Engineer: The target is a MarR family protein from Actinomycetes.

Target sequence: MYACGMNTNPPDLAESRDLARMIVTVAEQARSSFATAVAPLGLPVHLARTVILLNTPRSMREIATELACDPSHVTGIADQLEQRGLATRIPGADRRVKMLKLTTAGSELQQELSEAVRSQGSFAHQLSPEQRAQLRGLLHALLEPGNPT

Starting minibinder sequence: MRELREYLEAVKRRLRQLAENFNIFFEMLEIELEHEGDEEGLREIEELKRQVQRIFRKPIQRVNILLAIVRAEEERERRRRGRR

In silico complex, binder last:
Amino acid sequence: MYACGMNTNPPDLAESRDLARMIVTVAEQARSSFATAVAPLGLPVHLARTVILLNTPRSMREIATELACDPSHVTGIADQLEQRGLATRIPGADRRVKMLKLTTAGSELQQELSEAVRSQGSFAHQLSPEQRAQLRGLLHALLEPGNPT
Amino acid sequence: MRELREYLEAVKRRLRQLAENFNIFFEMLEIELEHEGDEEGLREIEELKRQVQRIFRKPIQRVNILLAIVRAEEERERRRRGRR
């Protein structure tokens, strides 16, 4: 029985490598699609990502986590956004903590960037809303800390 | 030593790039979910992003440890050559 036999044998090495390659390729295609979508708006990808991320003010640490980069790089990003008039540093609840907040121009650009990404083809547009929800469920199953492999 | 260090730095850069690519994938989904007003979907994406961050943390830390070892060995070799 096909369902009965699936869990008694590990997947073969070729299948596992094919799946891993497909997942990596999807992530690489996402970066390429994002970059293509935002290019007409004149921002480097890392700045565009940060503008989109700042739908609420965020600390430098939160930005570093979301961007998957060293905190020293976030300082440079913040400087570049301030120089372009897109963001400003503001104090957080803890006065030692600096937050980054979009200016009015930054918020206007954020809406343009988000619209560009929606219209220019997140590859996720190839999936229905239901299929996107199913994909999220599968990713949760694969990534759960308590799910042994 | 220089070739090994450069290789490890390239591996680290590639790991960070891959982690970034996954985050961008989730960010593009967030843009759709925000437009749709799907708050539960947004919470699901936030959890996925945290889990991806956890997966990449250990390999990057291990590469950093190896780089520290290689850089220390490069420094010892440079001192030996400089003494001649």
């Amino acid at each position: 029985m096909y369902a009965c036999g699936m869990n008694t044998n590990p997947p073969d090495l070729a299948e596992s490598r094919d799946l891993a390659r497909m997942i990596v390729t999807v992530a690489e295609q996402a970066r390429s699609s994002f970059a293509t979508a935002v290019a007409p708006l004149g921002l480097p990808v890392h700045l565009a990502r940060t503008v989109i991320l700042l739908n609420t003010p965020r600390s430098m640490r939160e930005i570093a986590t979301e961007l998957a980069c060293d905190p020293s790089h976030v300082t440079g990003i913040a400087d570049q956004l301030e120089q372009r008039g897109l963001a400003t540093r503001i104090p957080g609840a803890d006065r030692r903590v600096k937050m980054l907040k979009l200016t009015t121009a930054g918020s206007e650009l954020q809406q343009e960037l988000s619209e560009a990404v929606r219209s220019q083809g997140s590859f996720a547009h190839q999936l229905s809303p239901e299929q996107r929800a199913q994909l999220r469920g599968l990713l949760h199953a694969l990534l759960e800390p308590g799910n042994p492999t | 030593m220089r070739e090994l260090r450069e290789y490890l730095e390239a591996v680290k850069r590639r790991l960070r790039q891959l982690a970034e690519n996954f985050n961008i994938f989730f960010e593009m989904l967030e843009i759709e979910l925000e437009h749709e007003g799907d708050e539960e979907g947004l919470r699901e994406i936030e959890e996925l992003k945290r889990q991806v961050q956890r997966i990449f943390r250990k390999p990057i830390q291990r590469v950093n440890i190896l780089l520290a070892i290689v850089r220390a060995e490069e420094e010892r070799e440079r001192r030996r050559r400089g003494r001649r």

Analyst: Every structure and outcome here is a computed prediction, with no laboratory measurement behind it.

Engineer: Does F22M/L29P/E46I in the binder improve complementarity with the target?

Analyst: No, predicted binding worsens. In binder helix 1, F22 rests against target I23 and A27, whereas methionine only grazes A27. E46I removes a likely repulsion from target E66, but proline at 29 may distort the helix. The starting design remains the baseline.

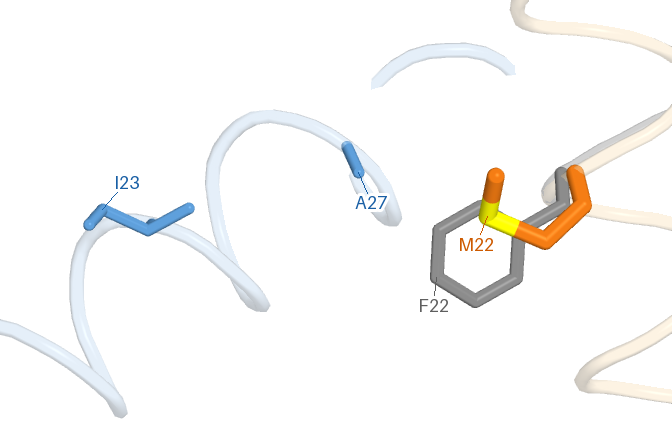
F22M beside target I23 and A27, with the old side chain gray, the new one orange and target residues blue. The close-ups each come from a single predicted structure, whose polar contacts are dashed; the text counts only contacts that most of the models share.

Engineer: What happens to affinity when E32Y/I55A is introduced?

Analyst: Predicted affinity falls. Binder position 32 trades a hydrogen bond to target H125 for packing against A124 and R132. In binder helix 2, alanine at 55 no longer reaches target L143. Either replacement could be responsible.

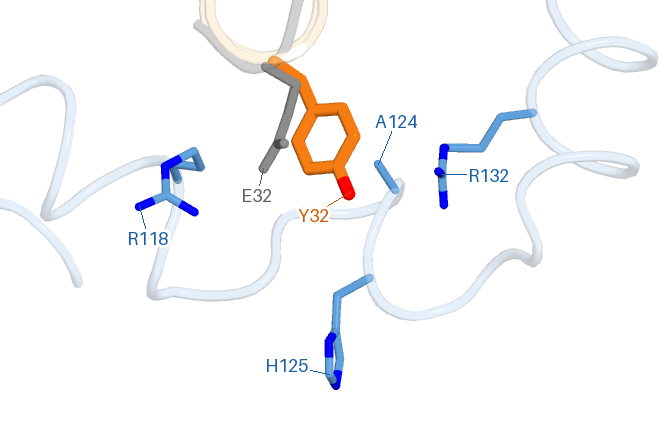
E32Y among target R118, A124, H125 and R132.

Engineer: Following I24N/L48F/Q51G, how does the binder compare with the baseline?

Analyst: It is predicted to bind far worse. In the baseline, binder I24 lies against target R31, F34 and R49, while binder L48 and Q51 cover the target helix from R136 to L143. The variant cannot be placed reliably, so its new contacts are unknown.

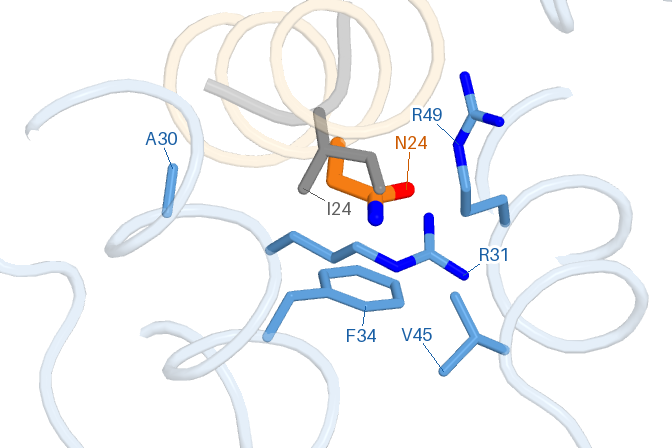
I24N laid onto the earlier design's pose, near target R31, F34 and R49.

Engineer: Does R16M/I24Q improve the fit at the interface?

Analyst: No, modelled binding worsens sharply. Binder R16 gives up its salt bridge to target D70, and methionine merely brushes A68. Glutamine at 24 still meets target R31 and R49 but loses F34. The two effects cannot be separated here.

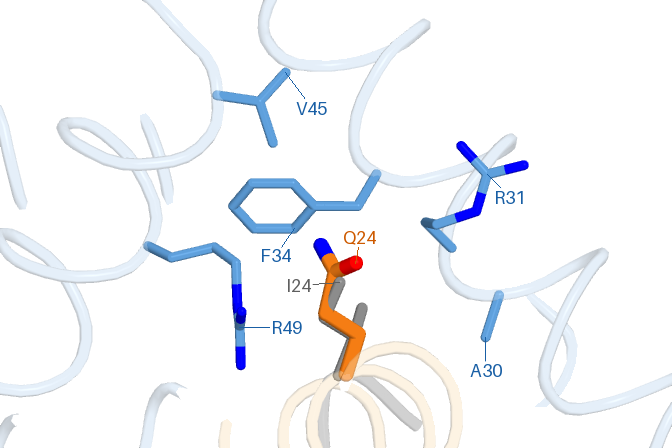
I24Q with target A30, R31, F34, V45 and R49.

Engineer: What does L18V/F25M/K49A do to affinity?

Analyst: Computed affinity falls. Valine at 18 loses target V24, methionine at 25 keeps target A30 and F123 but loses V26, and alanine at 49 removes the salt bridge to target E66. These losses plausibly add up.

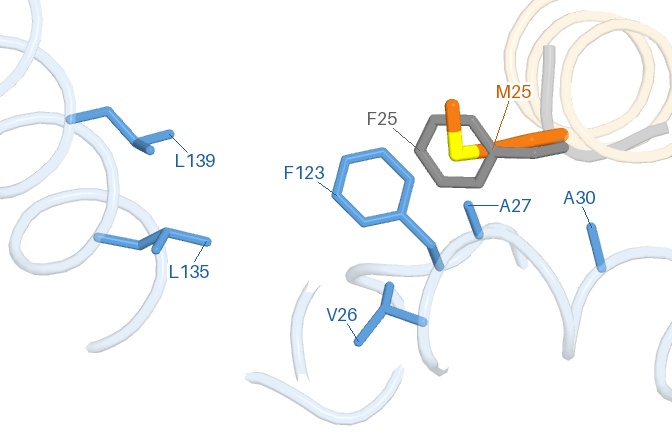
F25M among target V26, A27, A30, F123, L135 and L139.

Engineer: How does R14A/R81N compare with the baseline?

Analyst: It is expected to bind comparably, and the baseline stays. Binder R14 loses its salt bridge to target E28, and position 81 has no lasting contact either way. That bridge may be dispensable, though a new one between binder D38 and target R136 could compensate.

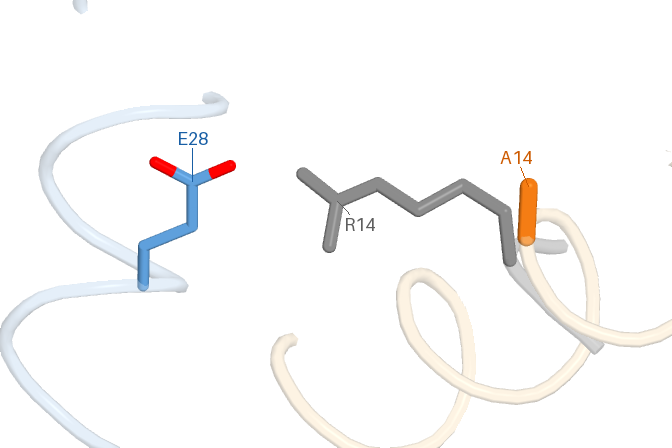
R14A beside target E28.

Engineer: Does L48S/K49Y/Q51W improve complementarity?

Analyst: No, predicted binding is much worse. Binder L48 sits against target R136, L139 and H140, and the small, polar serine holds none of them. Tyrosine at 49 cannot keep the salt bridge to target E66. Tryptophan at 51 still meets target L143, apparently without making up the difference.

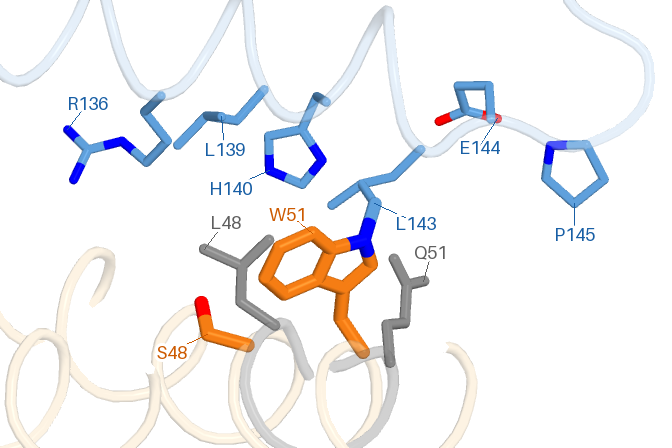
L48S and Q51W near target R136, L139, H140 and L143.

Engineer: What happens to affinity with R16Y/L33Y?

Analyst: Predicted affinity rises, and this design becomes the baseline. Binder position 16 exchanges its salt bridge for packing against target loop residues C69 and D70. Binder L33 only skims target R136, whereas tyrosine lies against R132 and R136 and hydrogen-bonds to R136. A ring with a hydroxyl suits arginine's long stem and polar tip, though either replacement may supply the gain.

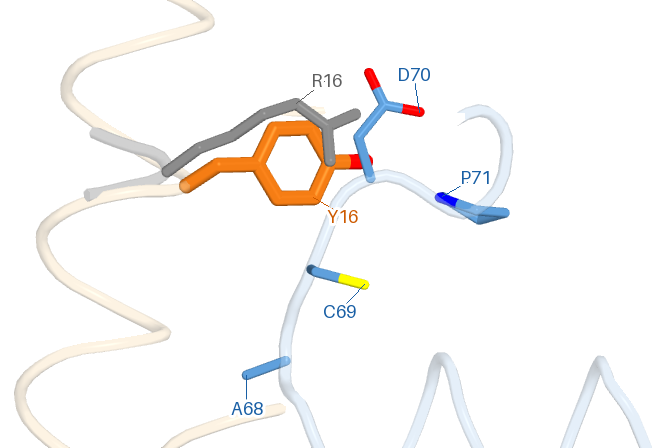
R16Y beside target A68, C69, D70 and P71.

Engineer: Following E20W/N21L/F25Y, how does the binder compare with this baseline?

Analyst: It is predicted to bind far worse. The replacements remove binder E20's salt bridge and N21's hydrogen bond to target R31, and add a hydroxyl where binder F25 meets target V26, A30 and F123. That may mismatch both polar and nonpolar surfaces, but no trustworthy pose is available to show it.

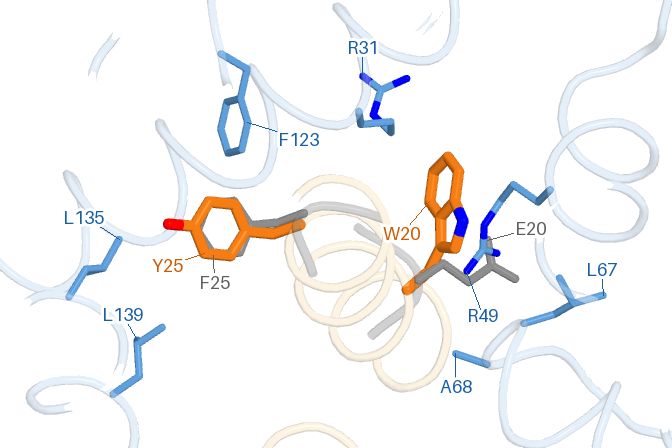
F25Y and E20W with target R31, R49, A68, F123 and L135.

Engineer: Does F25Y/I45L improve the fit?

Analyst: No, computed binding worsens. Tyrosine at 25 keeps target A30 and F123 but loses V26, as methionine does, suggesting that phenylalanine fits this nonpolar patch better. However, leucine at 45 also loses target R136, so the cause may be shared.

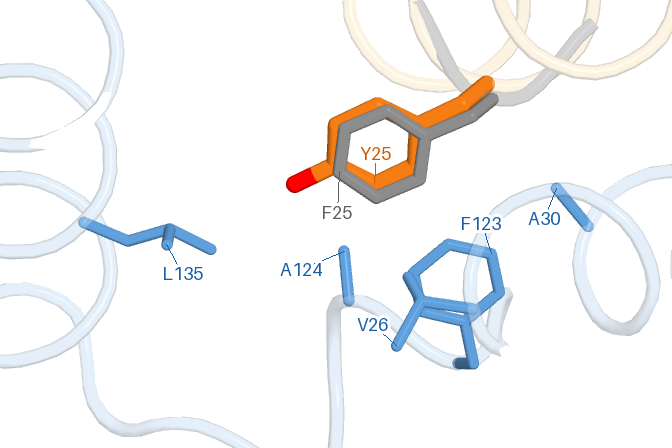
F25Y among target V26, A30, F123, A124 and L135.

Engineer: What happens to affinity when R14S/E44Y/R54E is introduced?

Analyst: Modelled affinity falls steeply. Binder E44 loses its salt bridge to target R136, and tyrosine leans on H140 instead. Binder positions 14 and 54 make little or no contact before or after, so their contacts explain little, although both give up a positive charge.

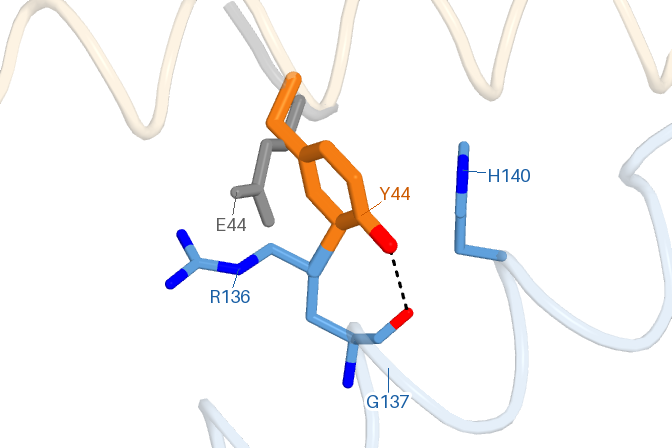
E44Y beside target R136, G137 and H140.

Engineer: How does Y16L/L29I/E36D compare with the baseline?

Analyst: It is expected to bind worse. Leucine at 16 loses the ring's packing against target C69 and D70. Aspartate at 36, shorter than glutamate, drops the salt bridge to target R132. Isoleucine at 29 gains target F123, seemingly too little to compensate.

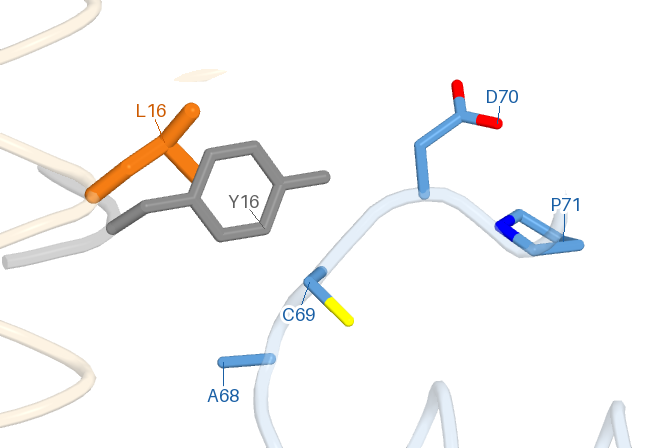
Y16L beside target A68, C69, D70 and P71.

Engineer: Does L18V/Y33F/L48V improve complementarity?

Analyst: No, predicted binding worsens. Without its hydroxyl, binder position 33 loses both the hydrogen bond to target R136 and the packing against R132 and R136, so the hydroxyl may anchor the ring. Valine at 48 meets target L143 instead of R136, L139 and H140, and valine at 18 loses a faint contact with target V24.

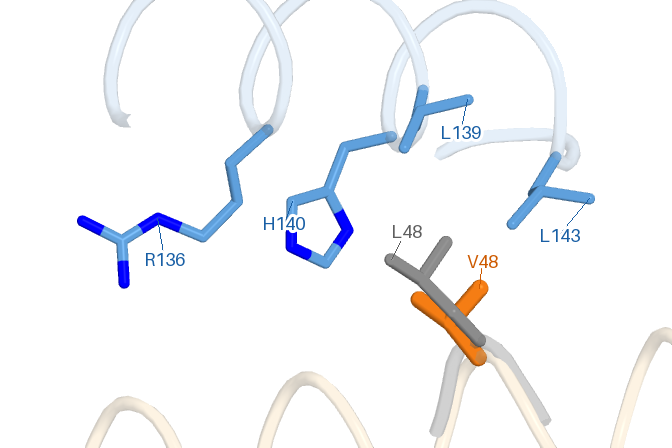
L48V near target R136, L139, H140 and L143.

Engineer: What does Y16L/F22L/E36K do to affinity?

Analyst: Computed affinity drops sharply. None of the new side chains holds a stable contact. Binder position 16 leaves target C69 and D70, and position 22 leaves target I23 and A27. Lysine at 36 reverses the charge that paired with target R132.

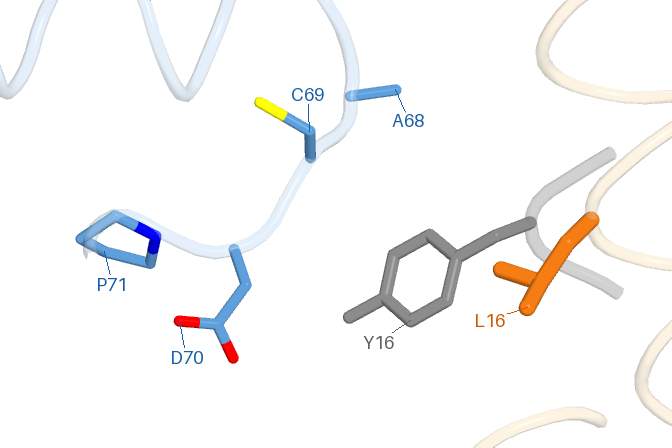
Y16L with target residues A68 through P71.

Engineer: Following M28V/L29K/Q53N, how does the binder compare?

Analyst: It is predicted to bind far worse than the baseline. Binder M28 nestles among target A30, S33, F34, V117 and F123, while binder L29 and Q53 make only glancing contacts. Short, branched valine may underfill that pocket, but the variant's placement is too uncertain to confirm this.

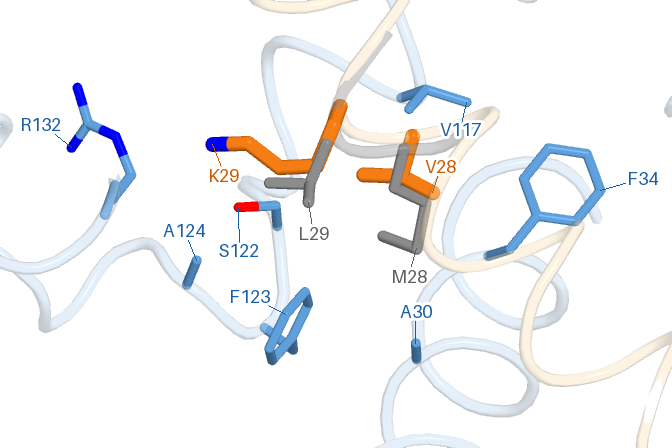
M28V and L29K near target A30, F34, V117, F123 and R132.

Engineer: Does Y16L/I24Q improve the fit?

Analyst: No, modelled binding worsens greatly. Leucine at 16 again loses target C69 and D70. Glutamine at 24 keeps target R31 and R49 but loses the nonpolar A30 and F34. Every design with leucine or methionine at 16 has fared worse, though always alongside other replacements.

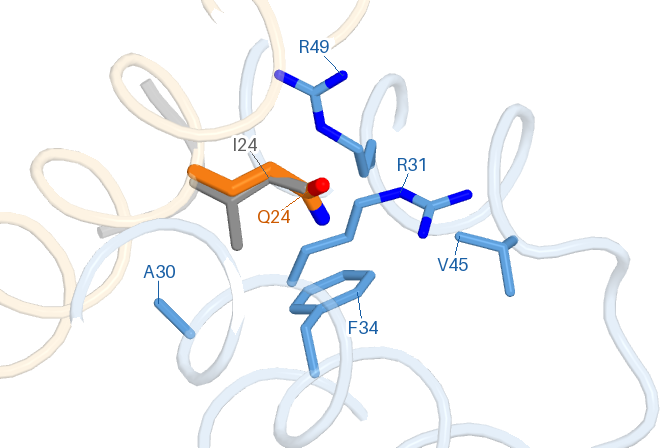
I24Q among target A30, R31, F34, V45 and R49.

Engineer: What happens to affinity with R14K/I24Q/Q53S?

Analyst: Predicted affinity holds steady, and the baseline stays. Glutamine at 24 again loses target A30 and F34, but here it hydrogen-bonds to R31. Binder position 14 loses a faint contact with target E28, and 53 still grazes target T65. Glutamine can therefore be tolerated, suggesting that its earlier setbacks depend at least partly on the accompanying replacement at 16.

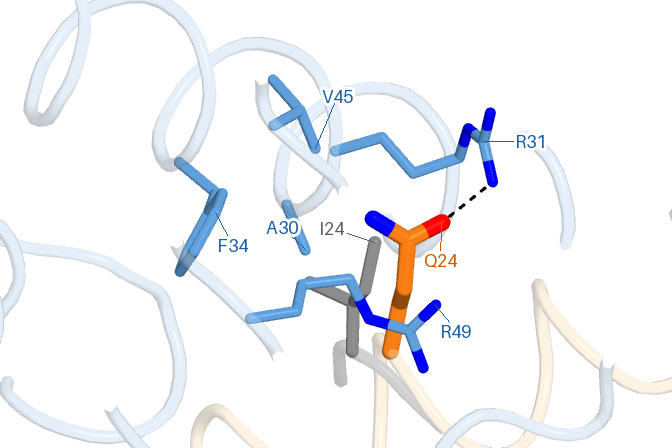
I24Q near target A30, R31, F34 and R49.

Engineer: Following Q17R/E20S/M28H, how does the binder compare with the baseline?

Analyst: It is predicted to bind better and becomes the baseline. Histidine at 28 keeps most of methionine's packing and adds hydrogen bonds to target S122 and the backbone of A30, which suggests the pocket has polar groups to satisfy. Serine at 20 turns the salt bridge with target R31 into a hydrogen bond and meets A68. Binder position 17, previously without a stable contact, now lies against target R31 despite the like charge. No replacement can take the credit alone.

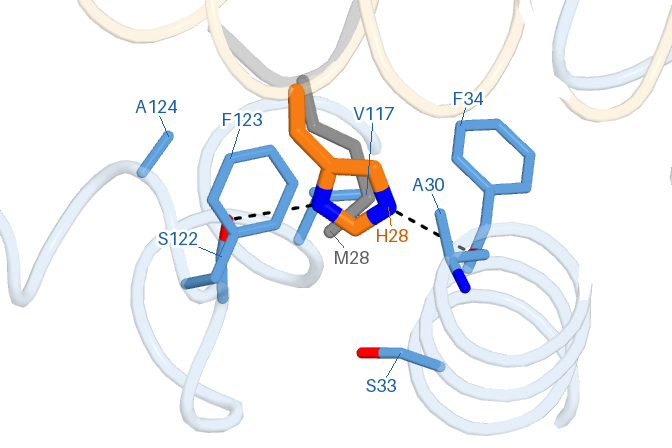
M28H among target A30, F34, V117, S122 and F123.

Engineer: Which design is best overall?

Analyst: The one carrying R16Y/Q17R/E20S/M28H/L33Y. It is predicted to bind better than the start, and its interface is modelled with confidence.

Final sequence: MRELREYLEAVKRRLYRLASNFNIFFEHLEIEYEHEGDEEGLREIEELKRQVQRIFRKPIQRVNILLAIVRAEEERERRRRGRR

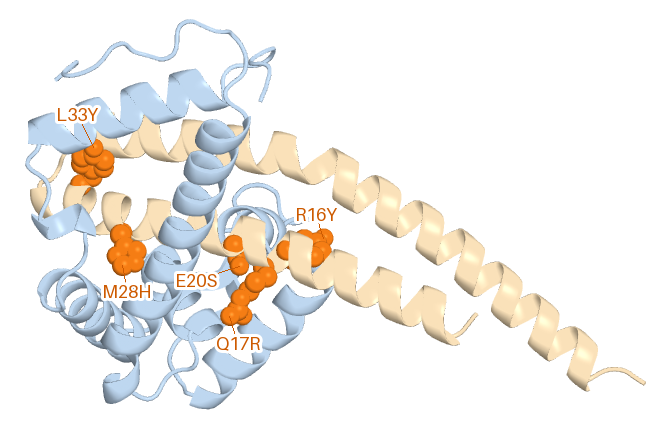
The whole final complex, with the target pale blue, the binder pale orange and side chains that differ from the start as orange spheres.

Engineer: What does this target want from a binder?

Analyst: The predictions favor a well-packed helix 1 with polar partners around it, though each preference is inferred from replacements made in combination. At the center, they favor binder F22 against target I23 and A27, and binder F25 against target V26, A30 and F123. Position 28 suits a side chain that fills the pocket by target F34 and V117, with histidine also offering hydrogen bonds. Isoleucine at 24 packs well, but glutamine can be tolerated.

Around that center, they favor tyrosine at 16 on the target's C69 and D70 loop, tyrosine at 33 against target R132 and R136, and polar side chains at 20 and 21 for target R31. Binder E36 and E44 pair with target R132 and R136, binder K49 pairs with target E66, and binder L48 holds helix 2 against target L139 and H140.

The predictions disfavor designs that swap the rings at 16, 22 or 25 for aliphatic side chains, add a hydroxyl at 25 or remove it at 33. They also disfavor designs with small side chains at 28 or 48, proline within helix 1, or replacements that break the salt bridges at 36, 44 and 49.